The starting design is an antibody Fv modelled against a TPM domain-containing protein from Mycobacterium.

Target sequence: MLSPDERREVERALAALRDGRGIRLWVVYVKDFGGLKPFRWAEDTMRANGFGETDAILAVATEDRTFSFRVPGAAINGTGIDVETIRRDGIGPAVARREWPRAAIAAARGLNMTPG

Starting design: VH: QVQLQQSDAELVKPGASVKISCKASGYNVTKYYIHWVKQKPEQGLEWIGYILIGNGNTKYNEKFKGKATLTADKSSSTAYMQLNSLTSEDSAVYFCKMGYFAYWGQGTTLTVSS VL: DIVMTQSQKFMSTSLGNRVSVTCKASQNVFFFLAWFQQKPGQSPKTLIYSTSKRASGVPDRFTGSGSGTDFTLTINNVQSEDLAEYFCQQAFSESLTFGGGTKLEIK

Predicted structure:
């Protein structure tokens, strides 16, 4: 899915997010969501894997070019982070263009921003 | 709320080295990257690299590898940039800044003169 | 590296006018774009982050717009204190890059 350089760049962005915000962002690429709506697939996956209050997920169905980006409110409470902007202006455009590493980077960088 | 205080201006001779400091204060400053930026009037702003005070992780602009060395002291929340083998091309104002967008230090003017 | 281009190096205007400073990225930077103001002899000050979000304390006459590769800082009702140089910066890549700057002069 990702080249070695792309994987390293994504991993650095995820590490920076953990270091800065204490958020562990799980990035999952699948072929499709098996007939489930993206929201449902992501919610089931979070539950099955015992996600905590600071665990977020970006799930991408690469054939369908759909995604779900789930961020617990507790993880960003009081930060001013605008999750819908991240979905609409970062992740969505990247997924639509099949720019898989950029979708993950946009998610991680968006969550790690320092609002002025 | 967040403040970045840089060390005083430096006047040095060609070939010397200098170490510029950036002391960070405020909430969770060890969790943010400190970026270093060079500004010359004719050449604009150039990104040198970053360091995360909390663990010392760095990344450099390729142009500045060998010229700049970034270090940090977590206990004093201070980042450092050492510039080596100075020439007149290194004369500039150097800024530290916190995070991707946010706070800038006041700048440190470096003059390299024979 | 992502090259940031501000095609206008100088702009001149009168008090009360509206001006637009443009910035173009060589690659898609999505919404990861900031605008800085630098007055003579001072350090840069953040005006706009995330393309359109005003930094704390910045008057609402400063607005940011755009996406992807094309971005605009608009200054409405220009005031004498707006005499400054304006830079854009992308933060999508690890390697930050800056526009060359646009100096705003007030007649």
């Amino acid at each position: 899915m990702l080249s070695p350089d792309e994987r390293r760049e994504v991993e650095r962005a995820l590490a920076a997010l953990r270091d800065g915000r204490g958020i562990r962002l799980w990035v999952v690429y699948v072929k499709d969501f098996g007939g489930l709506k993206p929201f449902r697939w992501a919610e089931d996956t979070m539950r099955a894997n015992g996600f905590g209050e600071t665990d977020a997920i970006l799930a991408v169905a690469t054939e369908d070019r759909t995604f779900s980006f789930r961020v617990p409110g507790a993880a960003i409470n009081g930060t001013g982070i605008d999750v819908e902007t991240i979905r609409r202006d970062g992740i969505g455009p990247a997924v639509a263009r099949r720019e898989w590493p950029r979708a993950a980077i946009a998610a991680a960088r968006g969550l790690n921003m320092t609002p002025g | 709320q967040v403040q970045l205080q840089q060390s005083d201006a430096e006047l040095v001779k060609p070939g010397a080295s200098v170490k510029i400091s950036c002391k960070a204060s405020g909430y969770n400053v060890t969790k943010y990257y400190i970026h270093w930026v060079k500004q010359k009037p004719e050449q604009g702003l150039e990104w040198i690299g970053y360091i995360l005070i909390g663990n010392g992780n760095t990344k450099y602009n390729e142009k500045f590898k060998g010229k700049a060395t970034l270090t940090a002291d977590k206990s004093s929340s201070t980042a450092y940039m050492q510039l080596n083998s100075l020439t007149s091309e290194d004369s500039a104002v150097y800024f530290c800044k916190m995070g991707y967008f946010a706070y800038w230090g006041q700048g440190t003017t470096l003059t390299v003169s024979s | 590296d992502i090259v940031m281009t501000q095609s206008q190096k100088f702009m001149s205007t009168s008090l009360g006018n509206r001006v637009s400073v443009t910035c173009k990225a060589s690659q898609n930077v999505f919404f990861f774009l900031a605008w800085f103001q630098q007055k003579p002899g001072q350090s840069p000050k953040t005006l706009i982050y995330s393309t359109s979000k005003r930094a704390s304390g910045v008057p609402d006459r400063f607005t940011g717009s755009g996406s992807g590769t094309d971005f605009t800082l608009t200054i409405n009702n220009v005031q004498s204190e707006d005499l400054a140089e304006y830079f854009c910066q992308q933060a999508f890549s690890e390697s930050l890059t800056f526009g060359g700057g646009t100096k705003l002069e007030i007649k």

Numbering runs sequentially along each chain. Light-chain Phe30, Phe31, Phe32 and Phe92 lie against the target's helices, which include Gly90, Ala94, Ala106 and Arg109. Nearby, light-chain Lys53 and Glu94 form salt bridges with target Asp82 and Arg12. The heavy-chain loops reach target Ala16 and Asp19, along with Met113 and Thr114 in the C-terminal tail. All structures and binding effects described here are computed predictions, not measurements.

## Trial 1: light-chain 91 and 93

Light-chain A91R + S93E is expected to reduce affinity, so the start remains the best design so far. Ala91 and Ser93, in CDR-L3, only graze target Arg109, and the variant has no reliable placement. Arg91 may bring a repelling charge too close, though Glu93 could also be responsible.

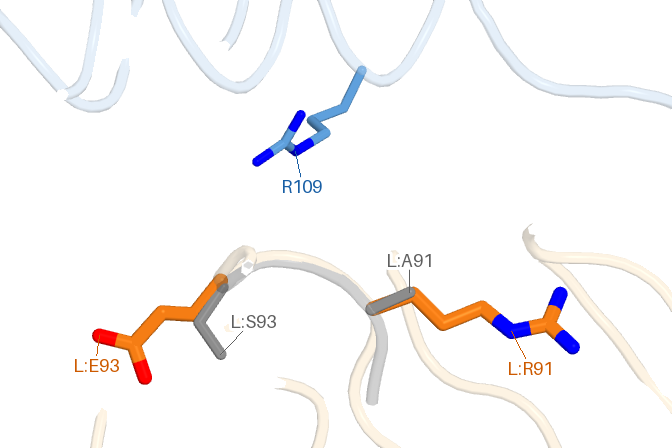
Light-chain A91R + S93E beside target Arg109, with old side chains gray, new ones orange and target residues blue. The close-ups each come from a single predicted structure, whose polar contacts are dashed; the text follows the consensus of the predictions, so the two can differ.

## Trial 2: heavy-chain 100, light-chain 31

Heavy-chain Y100D + light-chain F31Y is expected to enhance affinity greatly, and both swaps are carried forward. In CDR-H3, Tyr100 only brushes target Arg109 and Asn112, whereas Asp100 forms a salt bridge with Arg109 and rests against Met113. In CDR-L1, Tyr31 keeps phenylalanine's packing on target Thr85, Asp89 and Gly90 but releases Ile86 and Met113. The light-chain Ala91 backbone also gains a hydrogen bond to Arg109. Charge pairing is a plausible explanation, although neither swap is tested alone.

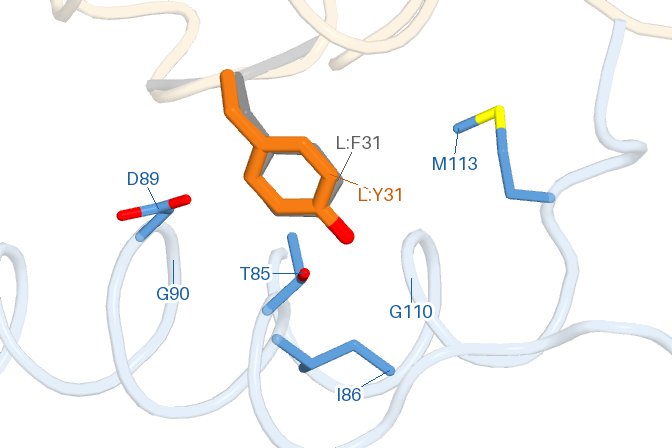
Light-chain F31Y with target Thr85, Asp89, Gly90 and Met113.

## Trial 3: heavy-chain 100, light-chain 31

Heavy-chain D100N + light-chain Y31G is predicted to be very harmful and is dropped. No dependable pose emerges. Asparagine has aspartate's shape but lacks the charge that pairs with target Arg109, while glycine removes the ring covering Thr85, Asp89 and Gly90.

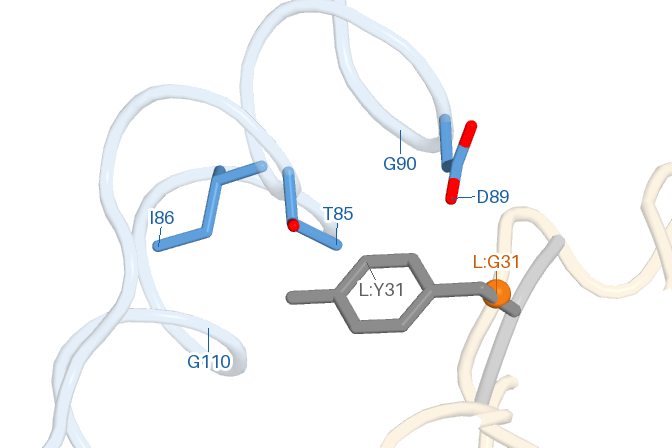
Light-chain Y31G with target Thr85, Asp89 and Gly90.

## Trial 4: heavy-chain 33 and 52

Heavy-chain Y33G + L52V is expected to reduce affinity, and neither swap is kept. In the best design so far, Tyr33 hydrogen-bonds to target Asn112 and the Ala16 backbone, and Leu52 leans on Asp19. Both smaller replacements apparently fall short of the surface, and heavy-chain Asn57 loses its hydrogen bond to Asp19 too.

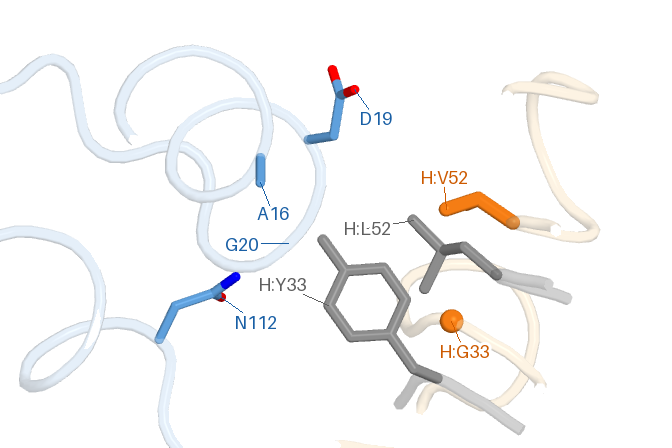
Heavy-chain Y33G + L52V with target Ala16, Asp19 and Asn112.

## Trial 5: heavy-chain 32 and 33

Heavy-chain Y32W + Y33N is predicted to be harmless but no improvement, so it is not adopted. In CDR-H1, Trp32 sits against target Thr114 as tyrosine does. Asn33 gives up Tyr33's hydrogen bonds, while the light-chain Asn28 backbone gains one to target Arg102. Tyr33 thus seems replaceable, unless other changes mask its loss.

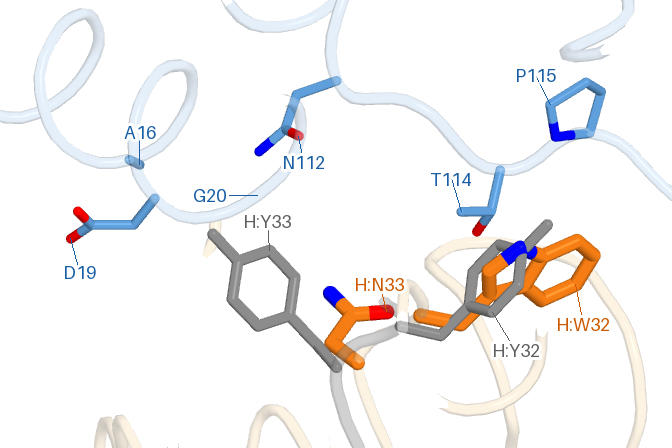
Heavy-chain Y32W + Y33N with target Ala16, Asn112 and Thr114.

## Trial 6: heavy-chain 57 and 100

Heavy-chain N57D + D100F is expected to reduce affinity sharply and is discarded. Where the variant sits is uncertain. In CDR-H2, Asn57 hydrogen-bonds to target Asp19, which might repel an aspartate, and Phe100 cannot form the salt bridge with Arg109.

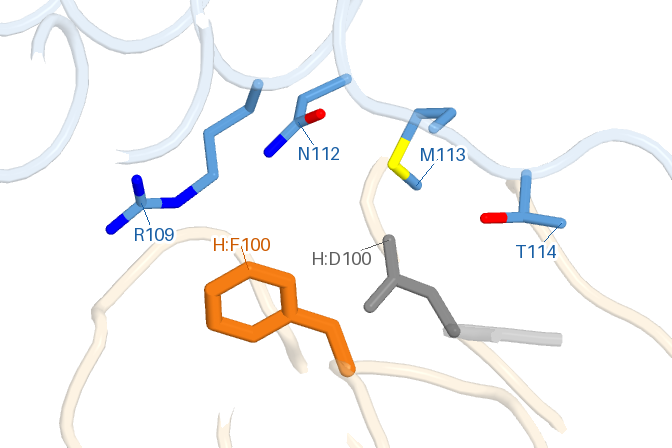
Heavy-chain D100F with target Arg109 and Met113.

## Trial 7: heavy-chain 100 and 101

With heavy-chain D100F + F101Q, the prediction is very harmful, and the best design so far stands. The complex has no trustworthy arrangement. CDR-H3 loses the charge facing target Arg109 and trades the ring against Met113 for a polar amide, probably a poorer partner for methionine.

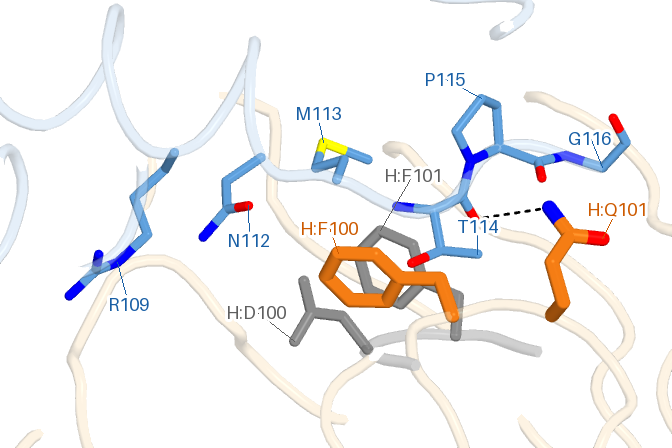
Heavy-chain D100F + F101Q with target Arg109 and Met113.

## Trial 8: light-chain 31 and 92

Light-chain Y31K + F92L is expected to reduce affinity greatly, so both swaps are left behind. No clear binding mode appears. Tyr31 covers target Thr85, Asp89 and Gly90, and Phe92 covers Arg102, Ile105 and Ala106. Flexible lysine and smaller leucine may fit these helical surfaces less well than flat rings.

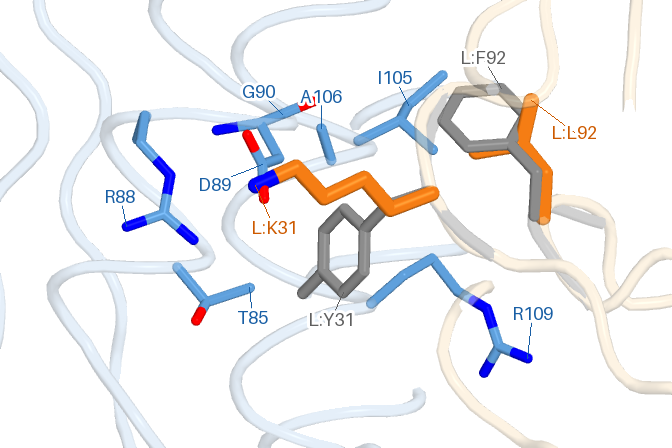
Light-chain Y31K + F92L, overlaid on the earlier design's pose, with target Asp89, Gly90, Ile105 and Ala106.

## Trial 9: heavy-chain 100, light-chain 49

Heavy-chain D100N + light-chain Y49R is predicted to be strongly harmful and is set aside, its placement unresolved. Asn100 again removes the charge opposite target Arg109. Arg49 replaces a framework tyrosine lying against target Pro115 and Gly116, so lost packing may contribute.

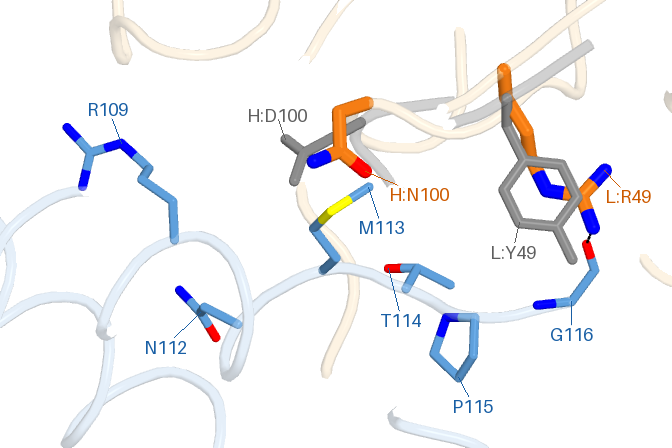
Heavy-chain D100N + light-chain Y49R with target Arg109, Pro115 and Gly116.

## Trial 10: light-chain 28 and 92

For light-chain N28F + F92S, a large reduction in affinity is expected, and the pair is dropped. The variant cannot be positioned reliably. Asn28 only skims target Arg97, Glu99 and Arg102. Serine is too small to replace Phe92's packing on Arg102, Ile105 and Ala106, though the bulkier Phe28 could also interfere.

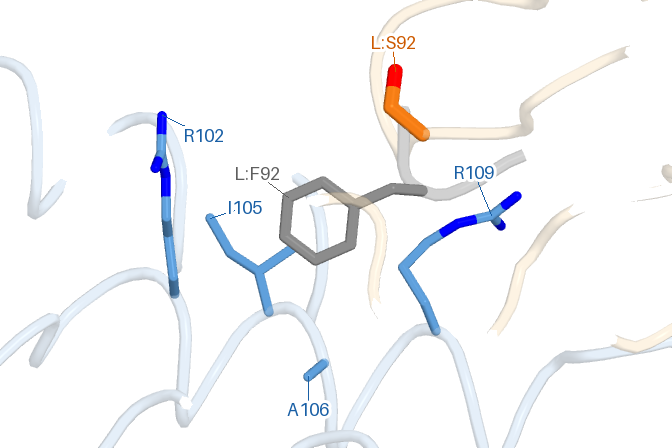
Light-chain F92S, overlaid on the earlier design's pose, with target Arg102, Ile105 and Ala106.

## Trial 11: light-chain 30 and 91

Light-chain F30Y + A91W is predicted to be helpful, and both swaps join the best design so far. Tyr30 releases target Gly90 but stays against Pro93, Ala94 and Arg102, adding a hydrogen bond to Glu99. Trp91 retains the backbone hydrogen bond to Arg109 and reaches Met113. Meanwhile, light-chain Phe32 leaves Met113, and light-chain Tyr49 leaves Pro115 and Gly116. The new hydroxyl, the large nonpolar ring, or both may outweigh these losses.

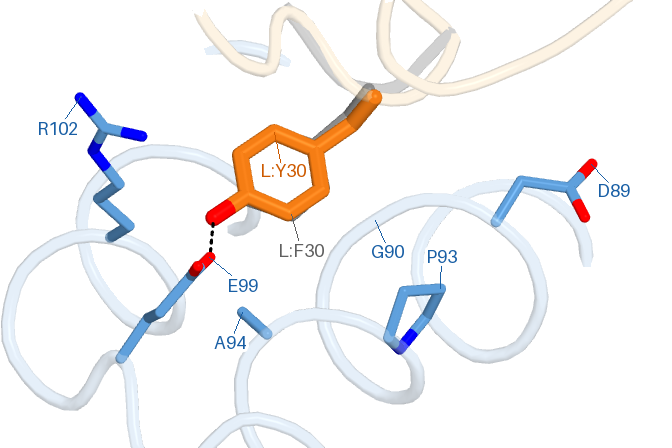
Light-chain F30Y with target Pro93, Ala94, Glu99 and Arg102.

## Trial 12: heavy-chain 100, light-chain 32

Heavy-chain D100G + light-chain F32I is expected to reduce affinity severely and is not kept. Gly100 loses the salt bridge with target Arg109 and makes no lasting contact. Ile32 retains Phe32's packing on Ala106 and Arg109 but misses Gly110. The Fv shifts, and light-chain Tyr31 finds hydrogen bonds to the target backbone at Ala106 and Gly110, apparently too little compensation.

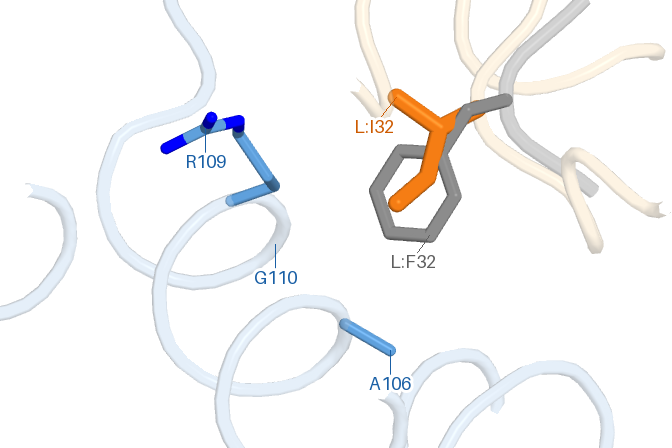
Light-chain F32I with target Ala106, Arg109 and Gly110.

## Trial 13: light-chain 31 and 94

Light-chain Y31H + E94Y is predicted to be very harmful, leaving the best design so far unchanged. The smaller His31 still meets target Thr85 and Asp89 but no longer covers Gly90. Tyr94 exchanges glutamate's salt bridge with target Arg12 for packing on Ala16 and Arg109 and a hydrogen bond to Asn112. New contacts need not be worth those they replace.

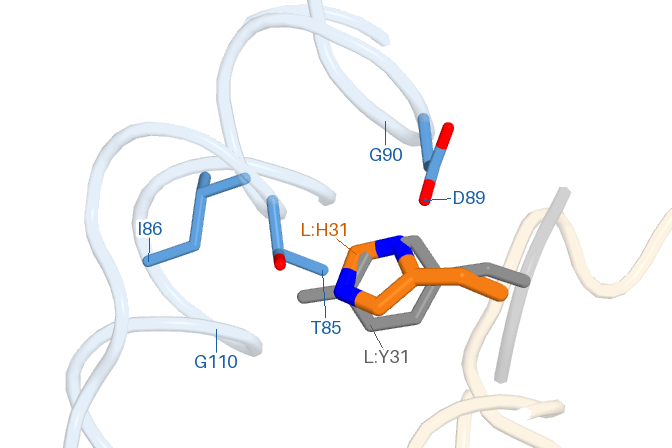
Light-chain Y31H with target Thr85, Asp89 and Gly90.

## Trial 14: heavy-chain 32 and 57

Heavy-chain Y32I + N57P is expected to enhance affinity, and both swaps are carried forward. Ile32 gives up tyrosine's contact with target Thr114 and Pro115, and Pro57 rests against Asp19 instead of hydrogen-bonding to it. Heavy-chain Lys31 and Tyr33 pick up hydrogen bonds to the target backbone at Asp19 and Ala16, respectively, and Tyr33 also meets Gly20. The benefit may be indirect, with neighbours settling better against this helix.

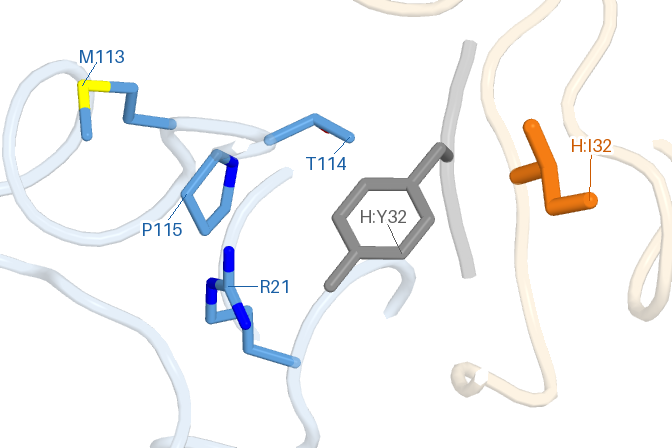
Heavy-chain Y32I with target Thr114 and Pro115.

## Trial 15: heavy-chain 57 and 100

Heavy-chain P57N + D100F is predicted to be highly harmful, so Pro57 and Asp100 stay. Asn57 recovers its hydrogen bond to target Asp19, while Phe100 lies against Arg109 and Asn112 without a salt bridge. Hydrogen bonds from heavy-chain Lys31 to Asp19, heavy-chain Tyr33 to Asn112 and light-chain Trp91 to Arg109 disappear. Packing on this arginine seems a poor substitute for charge pairing.

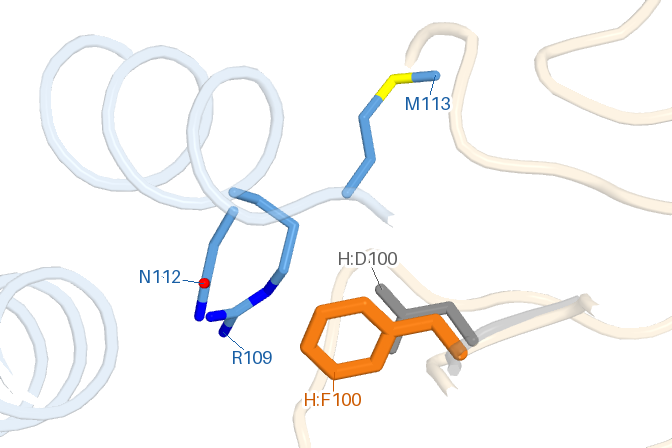
Heavy-chain D100F with target Arg109, Asn112 and Met113.

## Trial 16: heavy-chain 50, light-chain 92

Heavy-chain Y50R + light-chain F92Y is expected to reduce affinity and is discarded. Tyr50 has no stable target contact, and Arg50 merely grazes target Ala16. Tyr92 preserves most of phenylalanine's contacts but loses Ala106, and heavy-chain Tyr33 loses its hydrogen bond to Asn112. The added hydroxyl may disturb a close fit, but Arg50 cannot be ruled out.

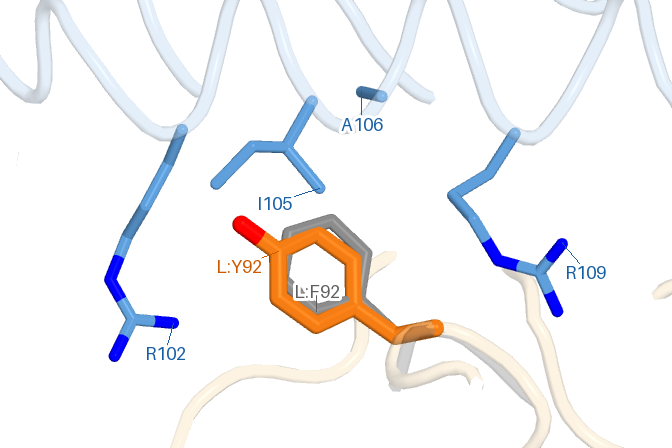
Light-chain F92Y with target Arg102, Ile105 and Ala106.

## Trial 17: heavy-chain 55 and 101

A steep reduction in affinity is expected from heavy-chain N55T + F101Y, and neither swap is retained. Position 55 has no consistent target contact before or after. Tyr101 trades packing on target Met113 for a hydrogen bond to the Thr114 backbone, and heavy-chain Tyr103 leaves Gly116. This suggests that nonpolar contact with methionine matters more here.

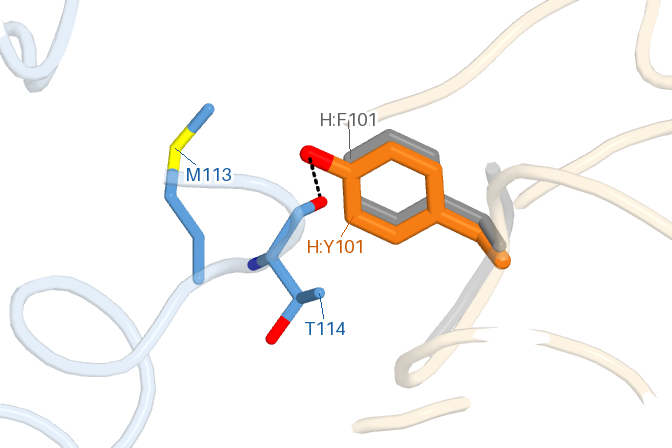
Heavy-chain F101Y with target Met113 and Thr114.

## Trial 18: heavy-chain 50, light-chain 31

Heavy-chain Y50D + light-chain Y31R is predicted to be very harmful and is dropped. No credible pose results. Tyr50 has no direct target contact to lose, though it may support nearby loops. Arg31 removes the ring spanning target Thr85, Ile86, Asp89 and Gly90, and an opposite charge near Asp89 does not rescue the variant.

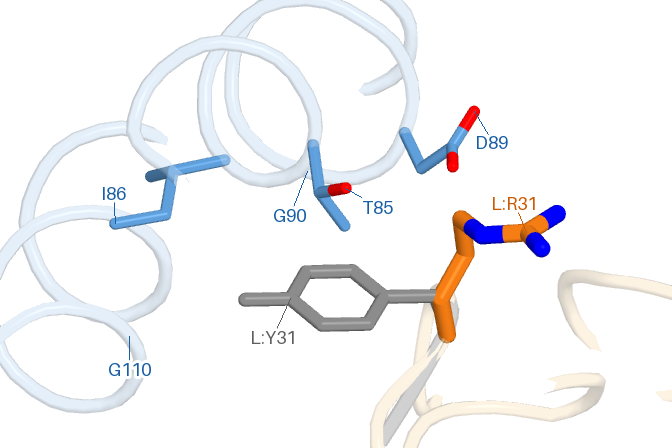
Light-chain Y31R, overlaid on the earlier design's pose, with target Thr85, Ile86, Asp89 and Gly90.

## The resulting design

The overall best comes from trial 14 and carries heavy-chain Y32I + N57P + Y100D and light-chain F30Y + F31Y + A91W. Its interface is confidently modelled, and its expected affinity is far above the start's.

Final design: VH: QVQLQQSDAELVKPGASVKISCKASGYNVTKIYIHWVKQKPEQGLEWIGYILIGNGPTKYNEKFKGKATLTADKSSSTAYMQLNSLTSEDSAVYFCKMGDFAYWGQGTTLTVSS VL: DIVMTQSQKFMSTSLGNRVSVTCKASQNVYYFLAWFQQKPGQSPKTLIYSTSKRASGVPDRFTGSGSGTDFTLTINNVQSEDLAEYFCQQWFSESLTFGGGTKLEIK

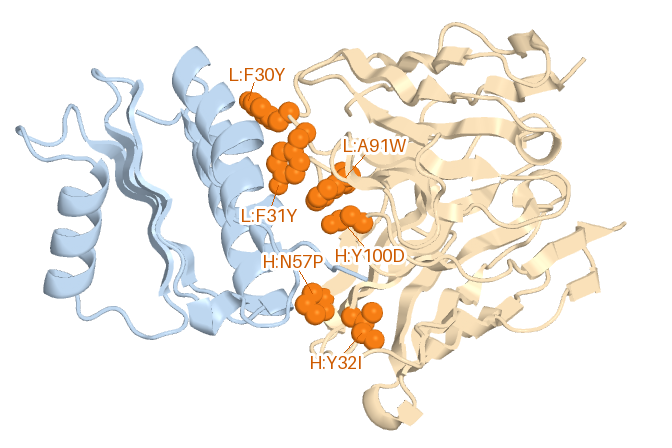
The final complex, with the target pale blue, the binder pale orange and side chains differing from the start as orange spheres.

Because swaps come in pairs, preferences at single positions are inferences. The predictions most consistently favor aspartate at heavy-chain 100, opposite target Arg109, which the backbones of light-chain 91 and 92 also engage. Around it they favor aromatic rings: light-chain Tyr30 near Pro93 and Glu99, Tyr31 over Gly90, Phe32 over Gly110, and Phe92 against Ile105 and Ala106. Target Met113 suits nonpolar rings, supplied by heavy-chain Phe101 and light-chain Trp91.

At the edges, the favored design pairs light-chain Lys53 with target Asp82 and places heavy-chain Leu52 and Pro57 against Asp19. Heavy-chain 32 needs no ring, and heavy-chain 33 shows some tolerance. The predictions argue against neutral residues at heavy-chain 100, polar groups at heavy-chain 101, smaller or positively charged residues at light-chain 31, and shrinking the rings at light-chain 32 or 92.